Designing a nanobody against ribosomal silencing factor RsfS

This site posed the problem of covering a greasy surface while accommodating the charges around it. Strands and helices of the target presented aromatic and aliphatic side chains close to glutamate, aspartate and lysine. Burying nonpolar surface generally favors association, whereas taking a charged group out of water is costly unless it finds a partner.

The target was RsfS from Alphaproteobacteria, possibly a single domain of it, and the binder was a 122-residue nanobody. All structures and binding effects here were computed rather than measured, and they may be mistaken.

Target sequence: MREYHQVILEIFVRKIFNLLKDAIINSLENDKALDVKVIDLRKKTFIADEMIIASGTSRRHIISMAEHIKENLHKRSVNVKIEGMKKSEWILIDCNNVIVNIFLPEIRSYYNLEKVWDFQIKDRIKNQENN

Starting binder: DVQLVESGGGSVQAGGSLRLSCAASGRTIGFYVMAWFRQAPGKEREFVVAITPAFDDTSYADSVKGRFTISVDNAKDTVYLQMNSLKPEDTAVYYCAARYLFGRALDSYQYWGLGTQVTVSS

A model of the two together, with the target as the first chain:
Amino acid sequence: MREYHQVILEIFVRKIFNLLKDAIINSLENDKALDVKVIDLRKKTFIADEMIIASGTSRRHIISMAEHIKENLHKRSVNVKIEGMKKSEWILIDCNNVIVNIFLPEIRSYYNLEKVWDFQIKDRIKNQENN
Amino acid sequence: DVQLVESGGGSVQAGGSLRLSCAASGRTIGFYVMAWFRQAPGKEREFVVAITPAFDDTSYADSVKGRFTISVDNAKDTVYLQMNSLKPEDTAVYYCAARYLFGRALDSYQYWGLGTQVTVSS
Repeated sequence: MREYHQVILEIFVRKIFNLLKDAIINSLENDKALDVKVIDLRKKTFIADEMIIASGTSRRHIISMAEHIKENLHKRSVNVKIEGMKKSEWILIDCNNVIVNIFLPEIRSYYNLEKVWDFQIKDRIKNQENN
Repeated sequence: DVQLVESGGGSVQAGGSLRLSCAASGRTIGFYVMAWFRQAPGKEREFVVAITPAFDDTSYADSVKGRFTISVDNAKDTVYLQMNSLKPEDTAVYYCAARYLFGRALDSYQYWGLGTQVTVSS
């Protein structure tokens, strides 16, 4: 049986996590990001809790969105790792438990990250049925 | 949940060339850092080269710079290692490996092929 203090701590940690996700989404919306999608990874993989996927209209636009997210998270003392700035076709922002992906639309369609995670549900259902 | 299959190993004289392939299935290689490692008999496994297919970033061990070239075919989810100017000390089993590009397990490779033998004779 879990202690009452443990449950309260877990609720508090979840609330802080949601505030971080909300800050990222608000930053993307303020920058007029296109087609913002959030994928819950917690039941699909251990590598992260959530994936955020968005599109921009140009290389400069997606660079600006990534820089604004970095600035907004720095204000919250959150360290991030950014990949893909050189090519500026897919920018990945690793916020540890939240992974942000900002694409040019053609590149987003090529990688199709949304579809990859949808198929993971099918594999888990098969494993449950076999057990 | 990527499966990796190496091919292209064999025997060659010193100074020769070989091209290794690593075919991935299950997930697009764009989600991974893809790497080659090698292990000679009685020695520890050592890093050779890595690439991030999505960002086209490469990193080579000093011992192979200028002789080995890594490349990718993203449409086929396949990584290639062109090995030129081969030396007897390049003799090893070569392993294809993958780790996630992001997230909690950045420091270790989670997925490994079974390896392909490369033998370079004097």

Residues are numbered sequentially along each chain, not by an antibody convention. In the starting model, the binder's CDR1 loop met the target's helical residues, CDR2 lay over Glu83, Trp90 and Leu92, and CDR3 reached Ile47 and the neighboring strands. Each variant was made from the best design so far, the incumbent, and compared with it.

1. After F102L, the binder was predicted to bind more loosely. Phe102, in CDR3, had rested in a hydrophobic patch formed by the target's Ile47, Met51, Leu92 and Ile99. With leucine, the complex could not be modelled reliably. Leucine is also nonpolar, so the patch probably needed the size or flat face of the ring. The starting design stayed.

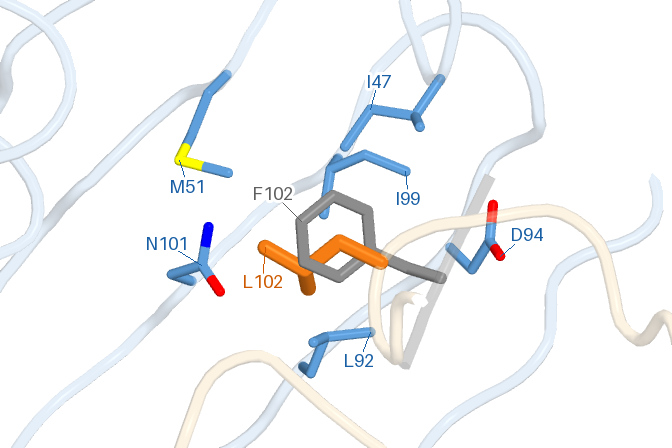
F102L laid onto the earlier design's pose near Ile47, Met51, Leu92 and Ile99, with the old side chain gray, the new one orange and target residues blue. In every panel, a dashed line is a polar contact in that particular model; only those that persist from model to model count as bonds in the text.

2. D56T gave what was likely a poorer binder than the incumbent. Asp56 of CDR2 had only grazed the target's Lys87, and the threonine variant had no dependable placement. A lost attraction to that lysine may have mattered, but so faint a contact explained little. Aspartate was kept.

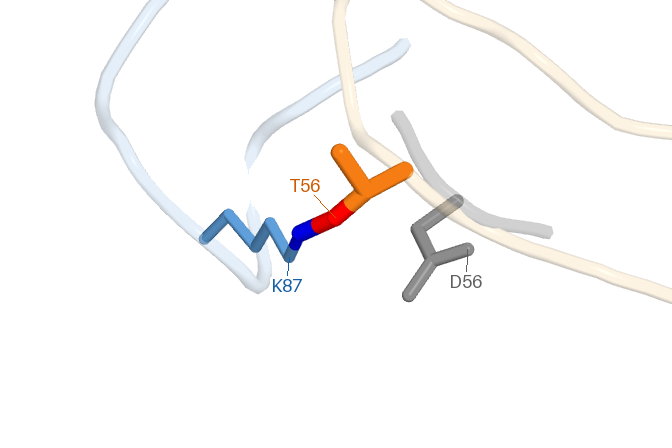
D56T beside the target's Lys87.

3. For T52K, predicted binding went up. Thr52 of CDR2 had made no persistent contact, whereas lysine lay against the target's Glu83 and formed a salt bridge with it. Its length and positive charge apparently suited that carboxylate, enough to outweigh the loss of a salt bridge between the binder's Asp57 and the target's Lys86. This variant became the incumbent.

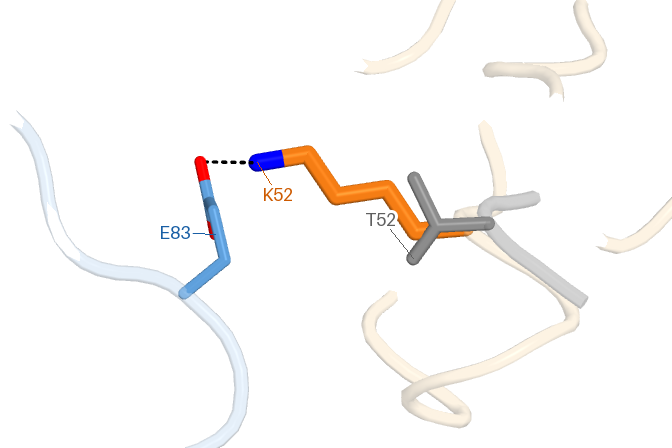
T52K beside the target's Glu83.

4. The computed effect of K52N was a large reduction in binding. Asparagine, short and neutral, could not reproduce the salt bridge to the target's Glu83, and no convincing complex emerged. Both threonine and asparagine had now fared worse than lysine, supporting the inference that charge and reach mattered here. Lys52 stayed.

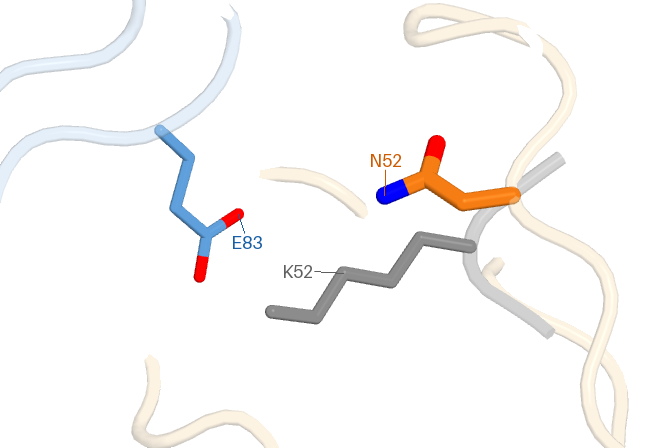
K52N beside the target's Glu83.

5. With Y100D, the binder was expected to bind more tightly. Tyr100 of CDR3 had leaned on the target's Ile47, while aspartate made no lasting contact and the binder shifted position. Phe102 now also reached the target's Trp90 and Leu113, and Arg104 moved a hydrogen bond from the backbone of the target's Phe46 to that of Ile47. Hydrogen bonds from the binder's Arg27 and Gly103, to Gln120 and Asp94 respectively, disappeared. The benefit was probably indirect, arising from a better seating of CDR3. The mutation was carried forward.

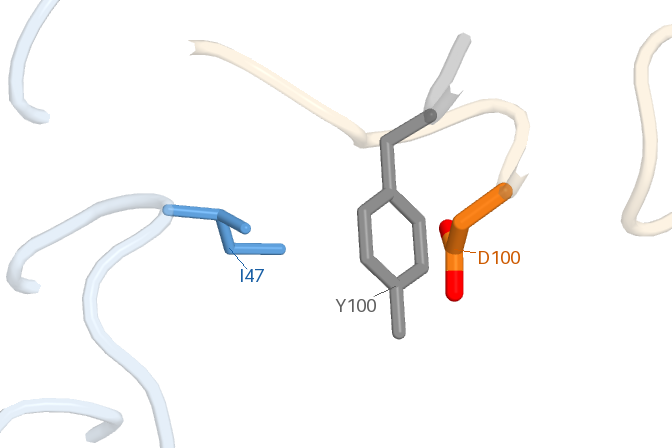
Y100D near the target's Ile47.

6. R27K/G30S/F31Y was predicted to make a far poorer binder. In CDR1, Arg27 had brushed the target's Val116, Gly30 had skirted Trp90 and Tyr111, and Phe31 had nestled among Trp90, Tyr111, Leu113 and Val116. The variant's position on the target was uncertain. A hydroxyl in nonpolar surroundings or crowding at position 30 could have been responsible, but the mutations could not be judged separately. None was retained.

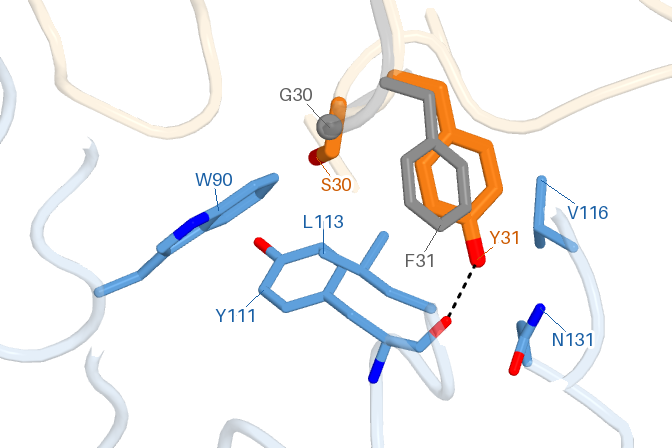
F31Y and G30S near the target's Trp90, Tyr111, Leu113 and Val116.

7. For G30S/L101Y, predicted binding fell sharply. Leu101 of CDR3 had rested against the target's Trp90, which Gly30 also approached, so both mutations added bulk and polarity near the same ring. No reliable complex was obtained. Its sharing G30S with the previous variant cast suspicion on serine without establishing it as the cause. The incumbent stood.

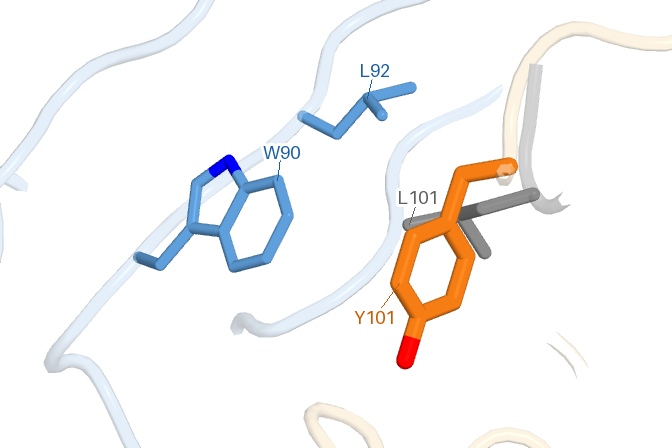
L101Y near the target's Trp90 and Leu92.

8. The modelled effect of P53W was a large loss of binding. Pro53 of CDR2 had lightly touched the target's Lys87, and tryptophan made only glancing contact with Lys87 and Tyr111. Meanwhile, the binder's Lys52 came close to the target's Lys81. In this background, the large ring seemed to gain little packing while bringing like charges together. Proline was kept.

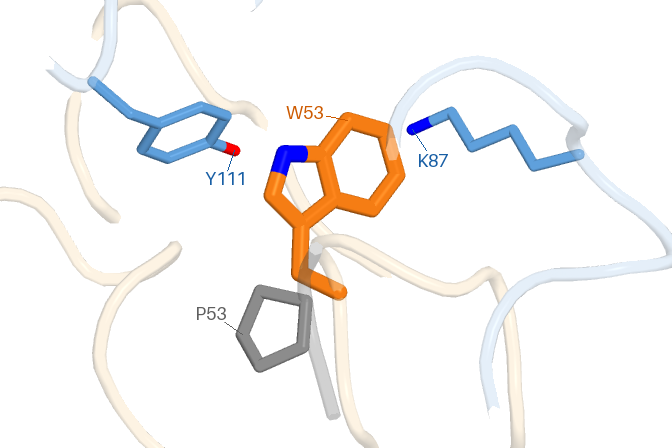
P53W near the target's Lys87 and Tyr111.

9. After R104N, the binder was predicted to bind much more loosely. Arg104 of CDR3 had formed a salt bridge with the target's Asp94, hydrogen-bonded to the backbones of Ile47 and Asn96, and lain along Ile47. Asparagine kept only a faint contact with Ile47, and the binder's Phe31 also left Trp90. A short amide presumably could not replace a long, charged side chain donating hydrogen bonds in several directions. Arg104 stayed.

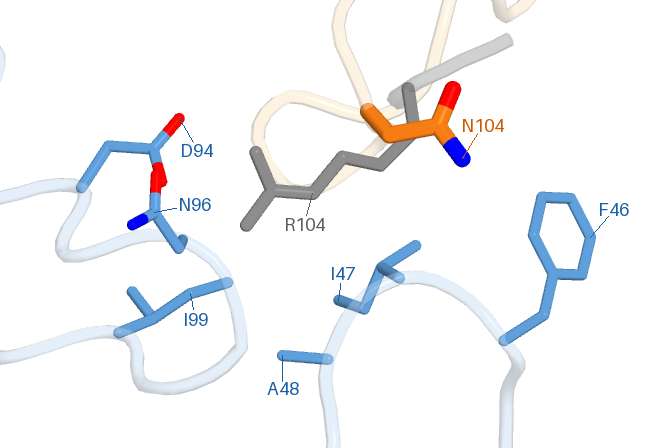
R104N near the target's Ile47, Asp94 and Asn96.

10. F31L/F55T gave what was likely a far poorer binder than the incumbent. Phe31 had covered the target's Trp90 and nearby helical residues, while Phe55 of CDR2 had spread across Glu83, Gly84, Trp90 and Leu92. Without both rings, the binder could not be placed with confidence. Small, polar threonine seemed the harsher substitution, although the pair did not reveal either mutation's share. Both were discarded.

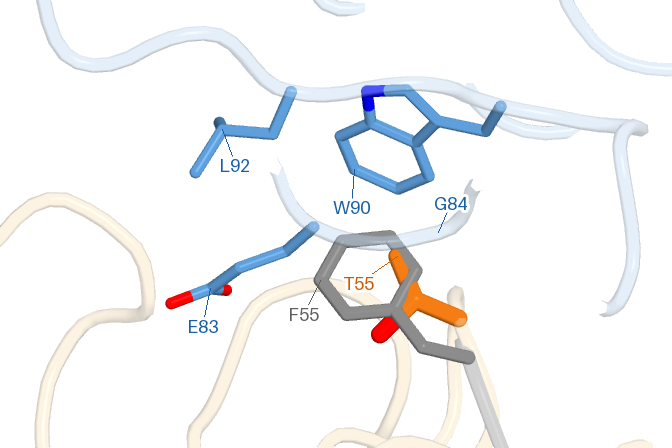
F55T near the target's Glu83, Gly84, Trp90 and Leu92.

11. For A54T, computed binding dropped steeply. The methyl group of Ala54, in CDR2, had sat directly against the target's Trp90. The threonine variant yielded no trustworthy arrangement, suggesting that this close fit had little room for a branched, polar side chain. Alanine remained.

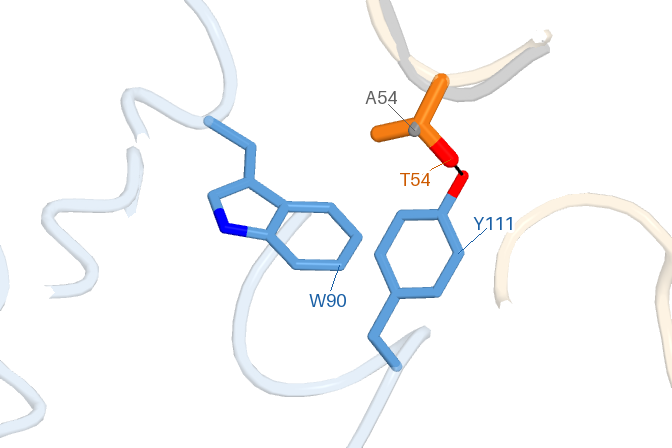
A54T near the target's Trp90 and Tyr111.

12. The predicted effect of G30F was a large reduction in binding. Gly30 had lain at the edge of the target's Trp90 and Tyr111, and with phenylalanine the binding geometry became uncertain. There may have been no space for a side chain, or CDR1 may have needed a backbone conformation that favors glycine. Either explanation also fitted the serine variants. Gly30 was kept.

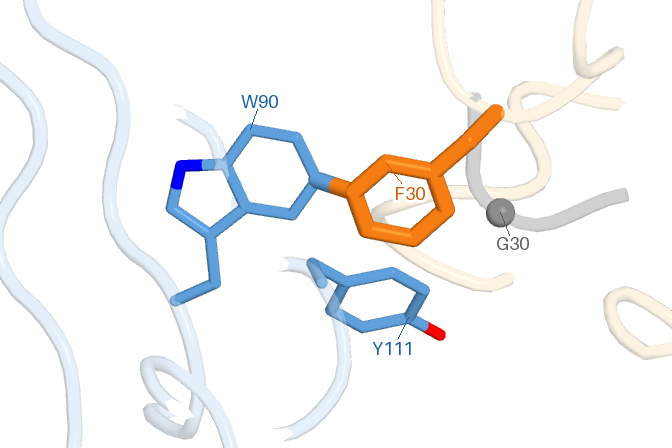
G30F near the target's Trp90 and Tyr111.

13. With F102N, the binder was expected to bind far more weakly. Phe102 had by now been touching the target's Ile47, Met51, Trp90, Leu92, Ile99 and Leu113, of which asparagine retained only Leu92. The binder's Arg104 gained contact with Asn96, but Phe31 lost Trp90. As with leucine, the smaller side chain probably left the patch underfilled, this time with a polar group in it. Phenylalanine stayed.

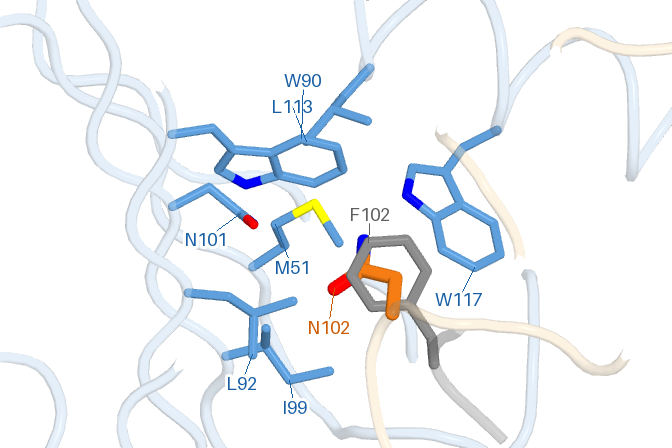
F102N near the target's Met51, Trp90, Leu92, Ile99 and Leu113.

14. R27K/F55L/L101M was predicted to make a poorer binder. Lys27 lost arginine's light contact with the target's Val116, and Met101 met Trp90 as leucine had. Leu55 held Trp90 and Leu92 but no longer covered Glu83 and Gly84. New contacts, from the binder's Ala54 to Tyr111 and from Asp57 to the Gly84 backbone, evidently did not compensate. Reduced coverage at position 55 was a plausible cause, though it was not isolated. The incumbent stood.

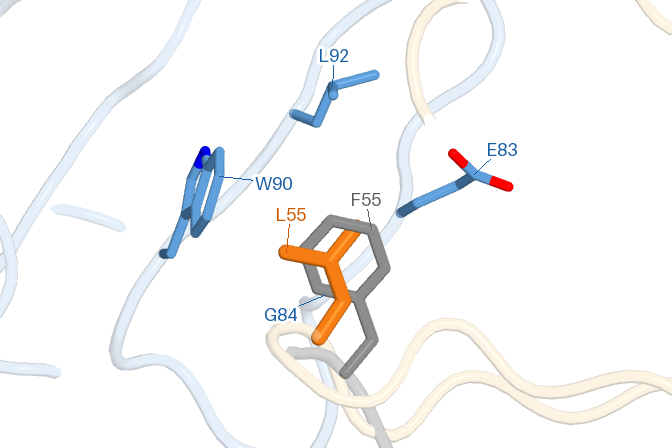
F55L near the target's Glu83, Gly84, Trp90 and Leu92.

15. For T28P/L101I/G103L, predicted binding rose. In CDR1, Pro28 met the target's Tyr110, where threonine had met Tyr111. In CDR3, Ile101 touched Trp90 more lightly than leucine had, and Leu103 reached Phe46, where glycine had lacked a steady partner. The binder's Pro53 and Asp56 gained backbone hydrogen bonds to Lys87 and Lys86 respectively, and Arg104 drew against Asp94, while Phe31 lost Trp90. Added nonpolar contact and better loop placement may both have helped, but no single mutation could be credited. All three were carried forward.

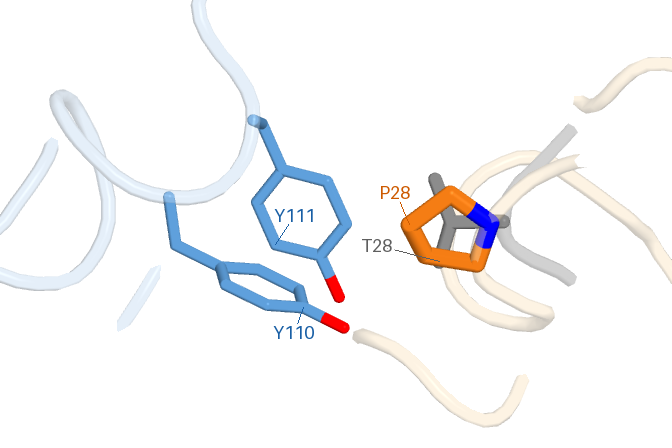
T28P near the target's Tyr110 and Tyr111.

16. The computed effect of F31L/P53W was an improvement in binding. Leu31 kept the target's Tyr111 and gave up Leu113 and Val116, but restored contact with Trp90. Trp53 preserved the backbone hydrogen bond to Lys87. The binder's Pro28 added Tyr111, Asp56 settled against Lys87, and framework Asn74 hydrogen-bonded to Tyr110, while Arg104 lost some packing against Asp94 and Ile99. Both mutations had appeared in much poorer variants, P53W on its own, so their value seemed to depend on each other or on the mutations accepted since. The pair entered the incumbent.

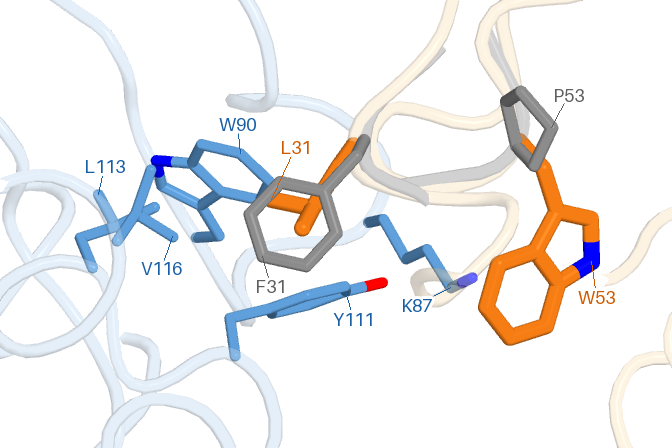
F31L and P53W near the target's Lys87, Trp90, Tyr111, Leu113 and Val116.

17. After D57N, the binder was predicted to bind about as before. Asp57 of CDR2 had sat near the like charge of the target's Glu83. Asparagine removed that pairing and just grazed Glu83, while the binder's Leu103 gained contact with Ile47. The repulsion had perhaps cost little, since Lys52 already supplied a countercharge. The incumbent was unchanged.

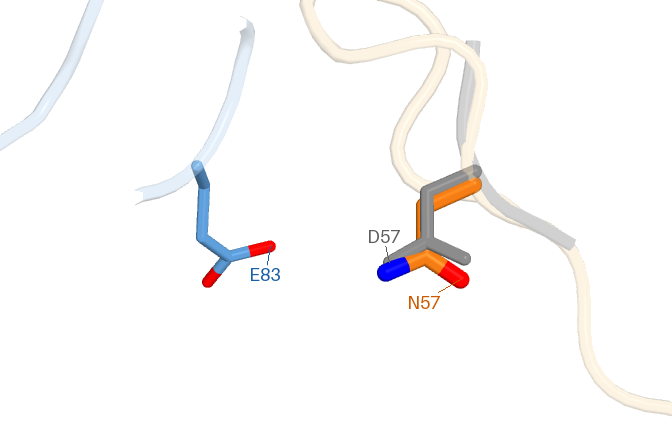
D57N beside the target's Glu83.

The best design was therefore variant 16, carrying T28P/F31L/T52K/P53W/Y100D/L101I/G103L. It was predicted to bind far better than the starting nanobody, and its interface was modelled with confidence.

Final binder: DVQLVESGGGSVQAGGSLRLSCAASGRPIGLYVMAWFRQAPGKEREFVVAIKWAFDDTSYADSVKGRFTISVDNAKDTVYLQMNSLKPEDTAVYYCAARDIFLRALDSYQYWGLGTQVTVSS

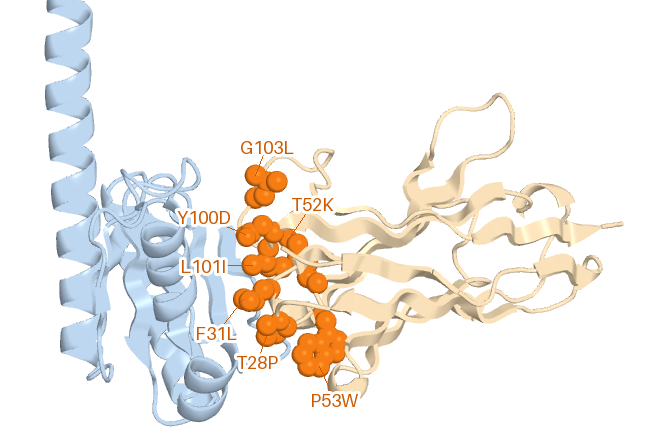
The final complex, with the target pale blue, the binder pale orange and side chains that differ from the start shown as orange spheres.

The predictions favored a nonpolar center built around the target's Trp90 and Leu92. The clearest preference was for a large aromatic side chain at binder position 102, filling the patch that extended to Ile47, Met51, Ile99 and Leu113. Small residues were favored at positions 30 and 54, close to Trp90. Phe55 and the aliphatic residues at 31 and 101 completed the cover, with Pro28 against the target's Tyr110 and Tyr111, although evidence for these came from combined mutations.

Around that center, the models favored long, positive side chains facing the target's acids: Lys52 for Glu83 and Arg104 for Asp94. Aspartate was preferred to threonine at binder position 56, beside the target's Lys86 and Lys87, and to tyrosine at position 100, where it made no steady contact. The predictions argued against shrinking Phe102, enlarging Gly30 or Ala54, and replacing either positive residue with a short neutral one. Neutralizing Asp57 offered no clear gain, and Trp53 was favored only alongside other changes.